The target is putative apoptosis inhibitor iap1, from Pulicidae.

Target sequence: MCAQADWLTESNKLRLKYVLKSERLRTFDKWPFSDESNCSAEKMADAGFYVPNTKQKDLVTCFLCNKELDGWEETDDPWEEHNNHSNKCLLAQSRRPFQDLKESDVPIMYETLFQEFLQEYQNAKHDKRKKDAEQKFDKFKKPSRRNK

Starting binder sequence: NDDDDEEADEAMYEVFKEILNSMLDSFESEYDRIRRSDDDDLDDDDKRRRIRRLARWFKRSMRRIRRKIIDVTPLGDRPDRFLRKIERRIDRLV

A model of the two together, with the target as the first chain:
Amino acid sequence: MCAQADWLTESNKLRLKYVLKSERLRTFDKWPFSDESNCSAEKMADAGFYVPNTKQKDLVTCFLCNKELDGWEETDDPWEEHNNHSNKCLLAQSRRPFQDLKESDVPIMYETLFQEFLQEYQNAKHDKRKKDAEQKFDKFKKPSRRNK
Amino acid sequence: NDDDDEEADEAMYEVFKEILNSMLDSFESEYDRIRRSDDDDLDDDDKRRRIRRLARWFKRSMRRIRRKIIDVTPLGDRPDRFLRKIERRIDRLV
Repeated sequence: MCAQADWLTESNKLRLKYVLKSERLRTFDKWPFSDESNCSAEKMADAGFYVPNTKQKDLVTCFLCNKELDGWEETDDPWEEHNNHSNKCLLAQSRRPFQDLKESDVPIMYETLFQEFLQEYQNAKHDKRKKDAEQKFDKFKKPSRRNK
Repeated sequence: NDDDDEEADEAMYEVFKEILNSMLDSFESEYDRIRRSDDDDLDDDDKRRRIRRLARWFKRSMRRIRRKIIDVTPLGDRPDRFLRKIERRIDRLV
């Protein structure tokens, strides 16, 4: 069981689960596009996508780069859309499902995923230290927010 | 405060462990695929060389991950101890 922390949101925890295509595919149970679509659930899952919540019917997220995409149309190609909107994502660039990557690429993809989590951890601790410093400093400032 | 920092540190350590466990699962899956290959051009010596190279690639990446978490967290030697456990699992297979 993962420890609770502000930076490790439910969305970020899901990225680890969704390394597995079978887990990504399960999130598409209410996906509005048929198996015949260019953006079928199967093809979306192959491209690294999962549905992070059921409130937005066509919102998907890549487990590796965390890019969110919506506004899908039946003729959209998941790989093209992934690469066009997140051109630095190694999965999008590869155009290969994660399970089909070359042996030498798999450990590098894990380094990338870990670095993303590590960056979120560092950002959260930086933001906390900034807030703590600002809170101490603000004890001596007048409120100015209401004069617009 | 110190409690919130401890929670963040522990969560980062749990992520580290889950990533290394996933890497081990991926290694074992690829190891099995290489062993069971019916490729007529790949004899047993070739399979062993490929498996040893695979192990080196995975361990290298795991060590890089270990270095990164040690550099930015106050976890002490916990990442090292966990990595050694994973490396022993890999070494038993190769």

All structures and binding effects here are computed predictions that only experiments could confirm.

What happens when the starting binder receives p.Ala11Leu and p.Ile19Met?

Predicted binding is reduced, so the starting design remains the parent sequence. In the binder's first helix, Leu11 trades the target's Trp7 and Leu8 for Leu16, while Met19 leaves Leu16 and reaches Tyr110 and Phe117. Binder Ser22 also loses its backbone hydrogen bond to Tyr110. The new hydrophobic side chains seem to rearrange the fit without improving it.

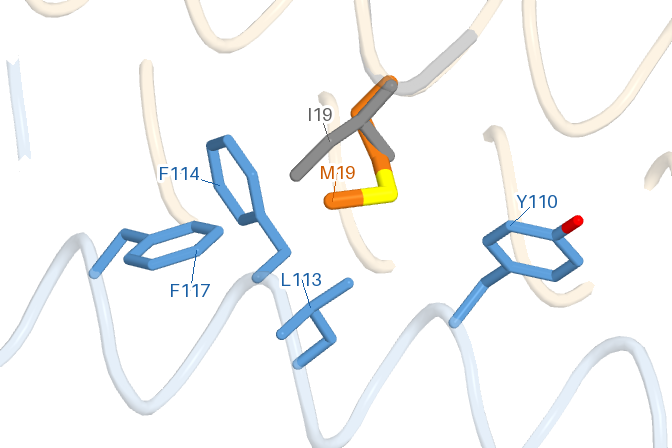
The p.Ile19Met site by target Tyr110, Leu113, Phe114 and Phe117, with the old binder overlaid on the new pose, the old side chain gray, the new one orange and target residues blue. Here and below, any dashes link polar atoms that lie close in one sampled model; the description keeps to bonds found in a majority of the models.

How do p.Glu18Phe and p.Ser22Met, both in the first helix, fare?

Predicted binding is essentially unchanged, and neither is kept. Phe18 meets target Leu16 as glutamate did. Met22 adds contact with target Val19 but gives up the backbone hydrogen bond to Tyr110, possibly an even exchange.

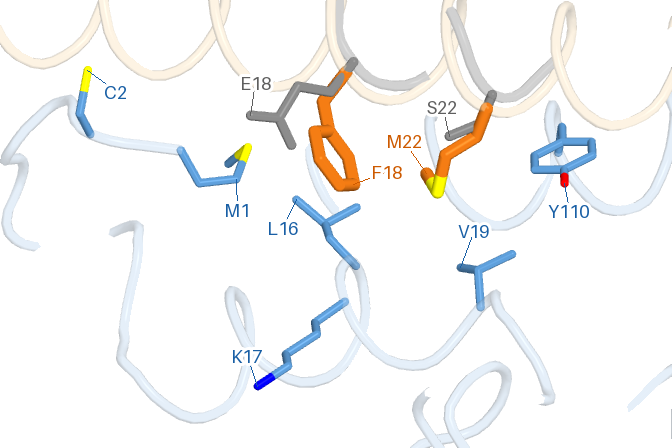
The p.Glu18Phe and p.Ser22Met sites with target Leu16, Lys17, Val19 and Tyr110.

What comes of p.Glu10Asp with p.Arg50Lys?

The modelled interaction stays about as strong, and the parent sequence stands. Binder position 10 only grazes target Ala3 either way. In the second helix, Lys50 loses arginine's salt bridge to target Glu103, which suggests that this bridge is dispensable.

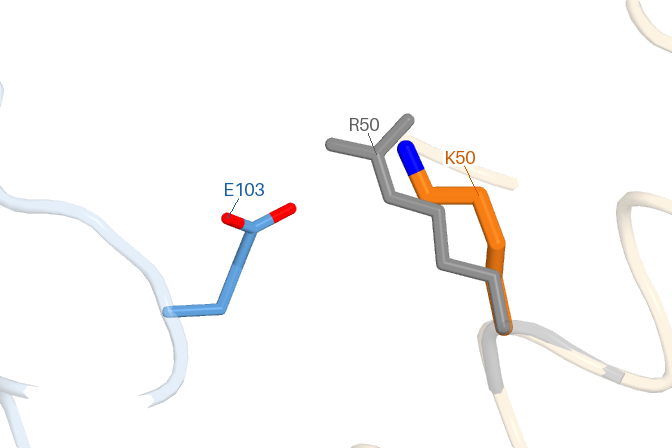
The p.Arg50Lys substitution beside target Glu103.

How does the binder respond to p.Asp4Glu and p.Ala11Met?

This pair is predicted to weaken binding and is dropped. Glu4 keeps aspartate's contact with target Lys128, while Met11 touches target Trp7 but no longer Leu8. A long hydrophobic side chain may sit poorly against this target loop.

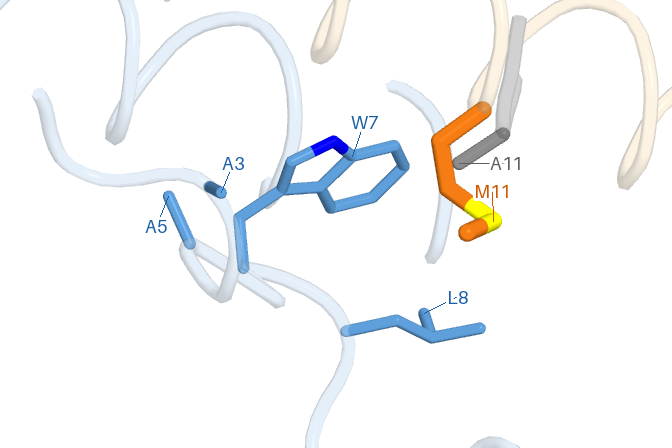
The p.Ala11Met site with target Ala3, Ala5, Trp7 and Leu8.

What about p.Asn1Lys together with p.Glu14Met?

Predicted binding holds level, and the parent sequence is retained. The binder's first residue goes from glancing contact to none that lasts, and Met14 in the first helix moves from target Cys2 to Ala3. Both positions appear peripheral.

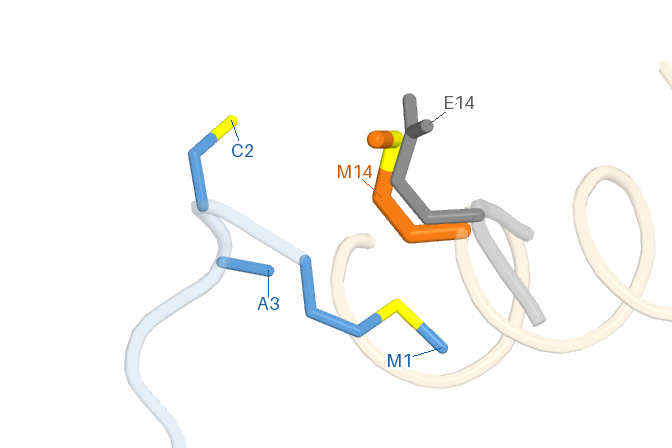
The p.Glu14Met site near target Met1, Cys2 and Ala3.

What do p.Arg64Met and p.Val72Pro do in the second helix?

The modelled interaction gets weaker, and the variant is set aside. Uncharged Met64 loses the salt bridge to target Glu111 and meets Pro107 instead, while Pro72 lets go of target Leu118 and Gln122. The binder shifts, and its Asp9 loses a hydrogen bond to target Tyr121. Either the missing charge or proline's tendency to disrupt helices could be responsible.

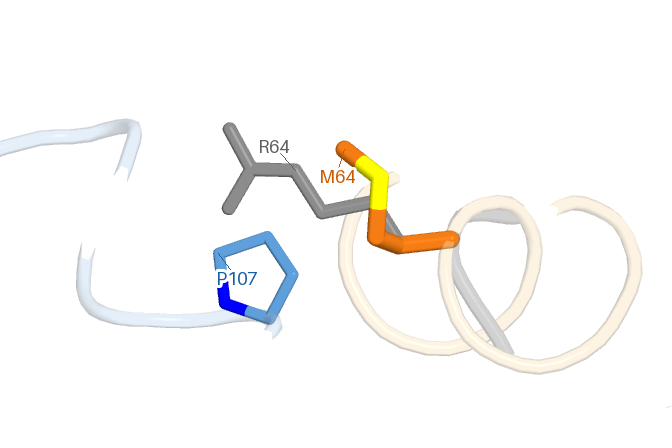
The p.Arg64Met site by target Pro107, with the old binder overlaid on the new pose.

Where does p.Glu7Met with p.Val72Asp lead?

There is little change in predicted binding, so neither carries forward. Met7 reaches target Gln4, while binder Asp4 loses touch with target Lys128. Asp72 stays against target Leu118 and hydrogen bonds to Gln122, so this position seems able to accommodate a polar residue.

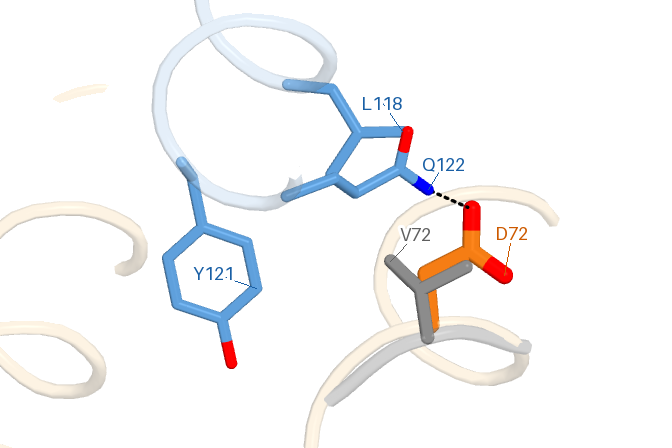
The p.Val72Asp substitution with target Leu118, Tyr121 and Gln122.

How does a variant with p.Ala8Tyr and p.Ile69Met compare?

Its predicted binding roughly matches that of the parent sequence, which stays. In the first helix, Tyr8 extends beyond target Tyr121 to Ala124, Lys125 and Lys128, and in the second, Met69 remains against target Phe114. Binder Phe16 and Ile19, however, lose target Phe114 and Leu113 respectively, perhaps offsetting the ring's wider reach.

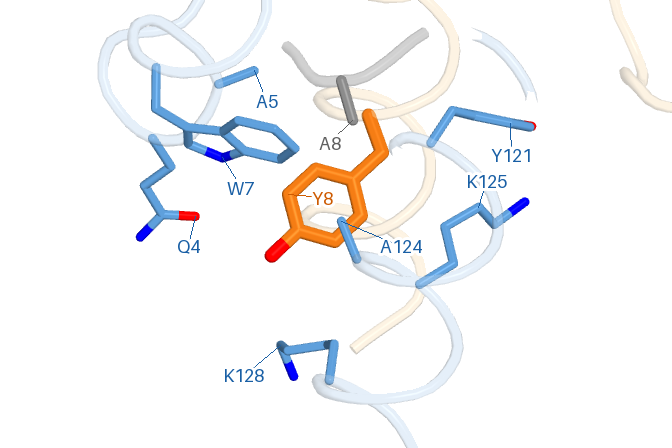
The p.Ala8Tyr site among target Trp7, Tyr121, Ala124, Lys125 and Lys128.

What is the effect of p.Ala11Gln and p.Ser26His in the first helix?

The pair is predicted to strengthen binding, and this variant becomes the parent sequence. Gln11 preserves the contacts with target Trp7 and Leu8 and adds a hydrogen bond to Asp6. His26 hydrogen bonds to target Tyr110 as serine did, and the larger side chain also reaches Phe98 and Val106. Binder Ser22 loses its backbone bond to Tyr110. Both substitutions extend their contacts while keeping the old ones, a plausible reason for the gain, though their shares cannot be separated.

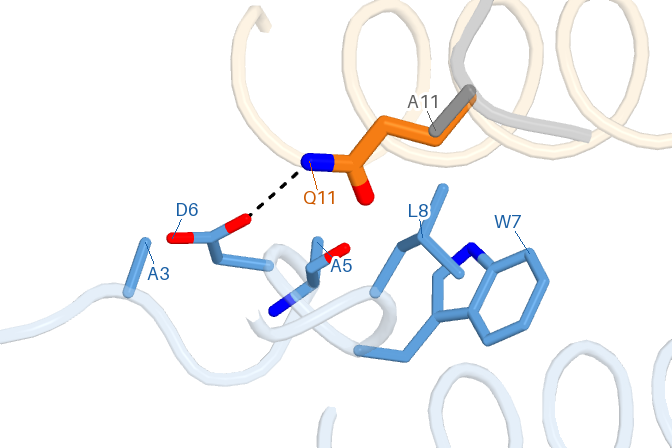
The p.Ala11Gln site with target Asp6, Trp7 and Leu8.

What follows from adding p.Glu7Leu and p.Ile65Tyr?

Predicted binding is reduced, and both are discarded. Leu7 finds target Ala5. In the second helix, Tyr65 reaches target Tyr110 and hydrogen bonds to the backbone of Pro107 and Glu111. Despite these and other gains, binder His26 loses its bond to Tyr110, and binder Ile19 and Met23 part from target Leu113 and Pro107 respectively. The bulky ring may crowd the middle of the interface.

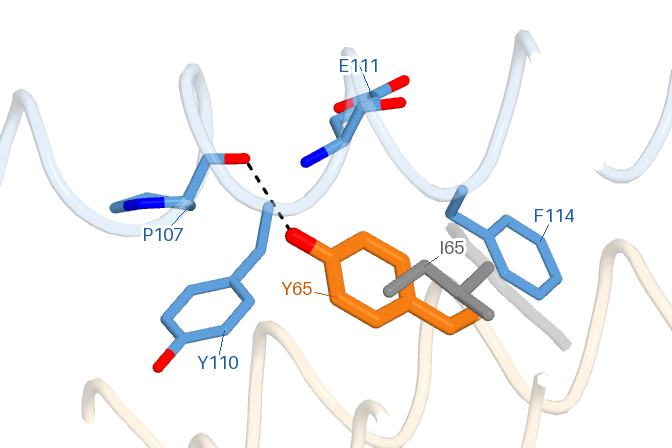
The p.Ile65Tyr site with target Pro107, Tyr110, Glu111 and Phe114.

How do p.Gln11Val and p.Ile34His play out?

They make the modelled interaction weaker and are not kept. Val11 still meets target Trp7 and Leu8, but its side chain cannot hydrogen bond to Asp6. Farther along the first helix, His34 bonds to target Glu103, while binder Arg50 loses its salt bridge there. That bridge seemed dispensable earlier, making the loss of glutamine a likelier cause.

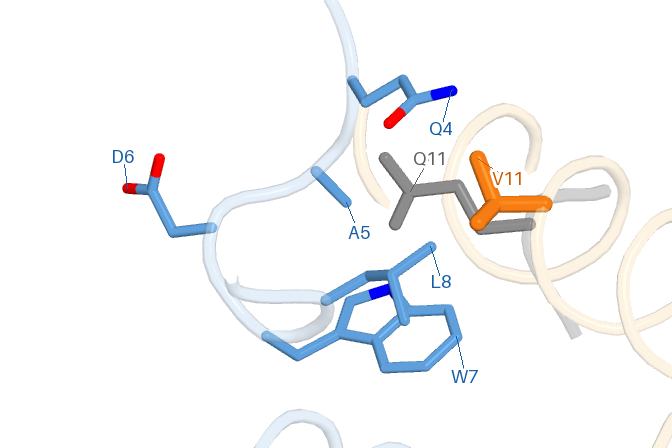
The p.Gln11Val substitution near target Asp6, Trp7 and Leu8.

What if the binder takes p.Met12Leu and p.Ser61Ala?

Predicted binding is improved, and both join the parent sequence. In the first helix, Leu12 keeps target Trp7, Phe114, Leu118 and Tyr121 but releases Phe117. In the second, Ala61 keeps target Pro107 and gives up serine's hydrogen bond to Glu111. Binder Val15 and Lys68 now reach Phe114, though binder Phe16 leaves it. Leucine's lower flexibility and alanine's preference for helices might help, but the contacts alone do not settle why.

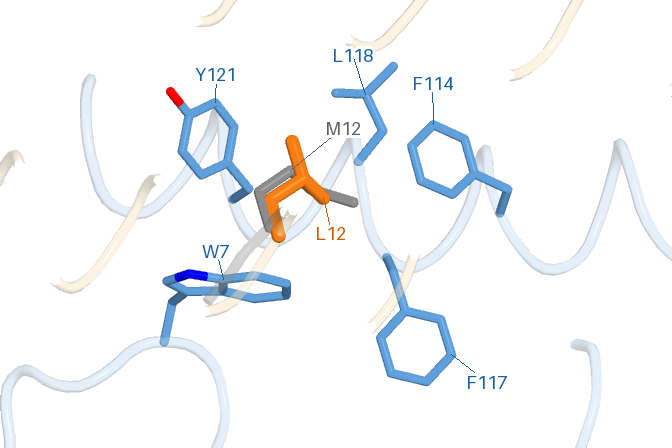
The p.Met12Leu site amid target Trp7, Phe114, Phe117, Leu118 and Tyr121.

What does p.Asp4Glu do when paired with p.Arg92Ala?

Predicted binding is about the same, so neither is adopted. Glu4 forms a salt bridge with target Lys128 where aspartate has no lasting contact, and position 92, in the binder's third helix, stays clear of the target. A charge pair at the rim may be worth little. The result also hints that methionine was the liability in the earlier p.Asp4Glu variant, although the parent sequence differs.

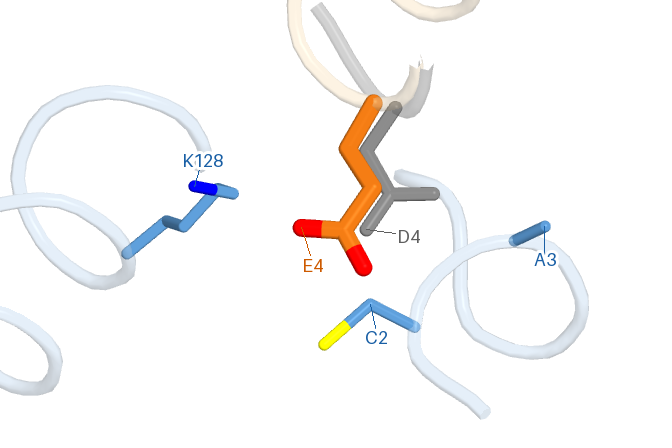
The p.Asp4Glu site with target Cys2, Ala3 and Lys128.

How does the interface take p.Asp9Glu and p.Lys68Gln?

The modelled strength hardly moves, and the parent sequence stands. Glu9 rests against target Tyr121 but loses the hydrogen bond to it and the salt bridge to Lys125. Gln68 replaces a salt bridge to target Glu111 with a hydrogen bond and leaves Phe114, Gln115 and Leu118. The contacts do not explain why these losses cost so little.

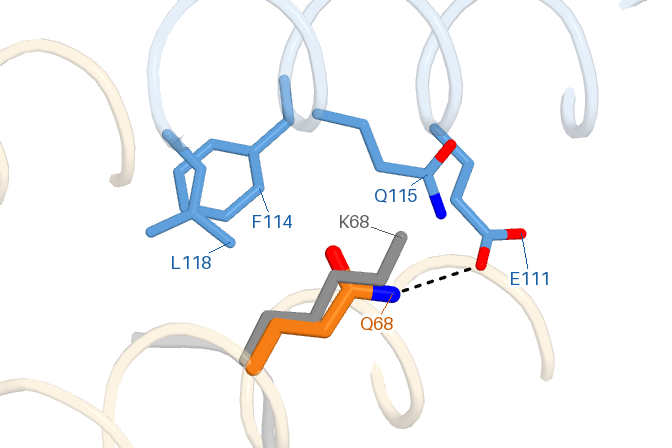
The p.Lys68Gln site with target Glu111, Phe114, Gln115 and Leu118.

What results from the neighbouring substitutions p.Gln11Met and p.Leu12Phe?

Binding is predicted to weaken, so the variant is dropped. Met11 keeps target Leu8 but loses Trp7, glutamine's hydrogen bond partner in the current parent sequence. Phe12 adds target Phe117, while binder Ala8 and Val72 lose a contact and a backbone hydrogen bond, respectively, with target Tyr121. Lost polarity, added bulk or both may be at fault.

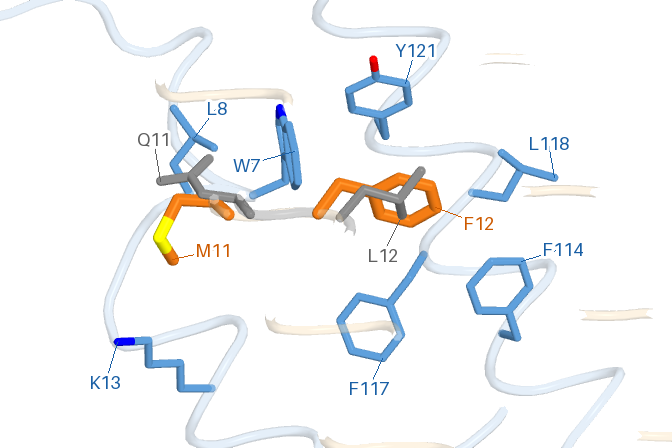
The p.Gln11Met and p.Leu12Phe sites with target Trp7, Leu8, Phe114, Phe117, Leu118 and Tyr121.

What happens with p.Val15Phe and p.Arg64Glu?

The modelled interaction gets much weaker, and neither is kept. In the first helix, Phe15 exchanges target Leu8 for Leu16, and binder Ala8 and Gln11 lose contacts with target Trp7. Glu64 still touches target Glu111, but an acid now faces an acid where there was a salt bridge. Charge repulsion and crowding by the ring could both contribute.

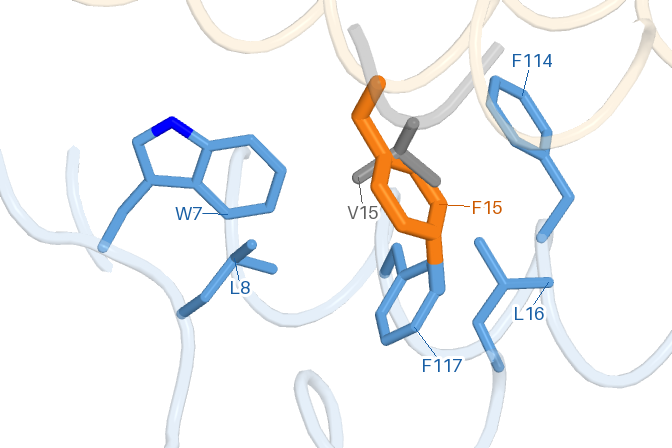
The p.Val15Phe site with target Trp7, Leu8, Leu16, Phe114 and Phe117.

How do p.Ala8Trp and p.Trp57Glu fare?

Predicted binding is practically unchanged, and the parent sequence is retained. Trp8 leaves target Tyr121 and lies against Trp7, Ala124, Lys125 and Lys128. In the second helix, Glu57 hydrogen bonds to the backbone of target Ser104 but brings its negative charge near Glu103. The binder settles into a different position, where gains and losses may cancel.

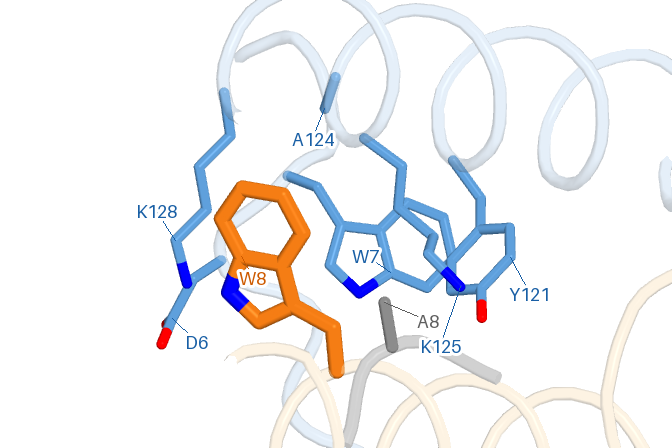
The p.Ala8Trp site with target Trp7, Tyr121, Ala124, Lys125 and Lys128.

Which design comes out best overall?

It carries p.Ala11Gln, p.Met12Leu, p.Ser26His and p.Ser61Ala. Its predicted binding is greatly improved over the start, and its interface is modelled with confidence.

Final binder sequence: NDDDDEEADEQLYEVFKEILNSMLDHFESEYDRIRRSDDDDLDDDDKRRRIRRLARWFKRAMRRIRRKIIDVTPLGDRPDRFLRKIERRIDRLV

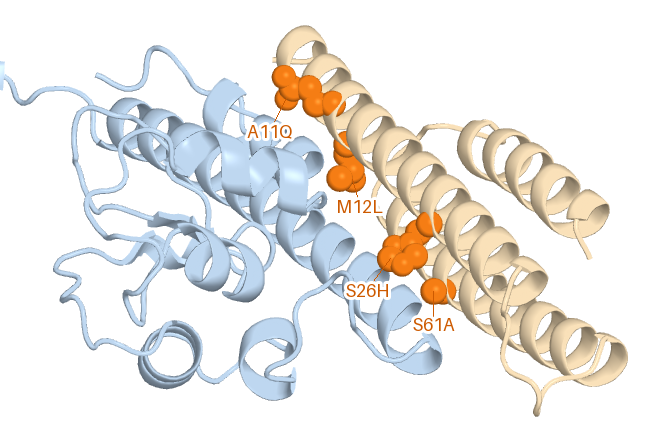
The whole final complex, with the target pale blue, the binder pale orange and side chains that differ from the start as orange spheres.

What does this target want from a binder?

The predictions favor two helices covering the target's helical face from Glu103 to Lys125, with the first also meeting the Trp7 and Leu8 loop. Moderately sized hydrophobic binder residues, Leu12, Val15, Ile19, Ile65 and Ile69, surround target Phe114. Around them, the favored binder has a hydrogen-bonding glutamine at 11, a histidine at 26 against target Phe98, Val106 and Tyr110, a small alanine at 61 against Pro107, and a positive arginine at 64 facing Glu111.

The predictions disfavor variants with leucine, methionine or valine at binder position 11, aromatic rings at 12, 15 or 65, methionine at 19, proline at 72, or no positive charge at 64. Extra rim contacts from positions 4 and 8 bring no clear predicted gain. Because substitutions come in pairs throughout, each of these single-position preferences remains an inference.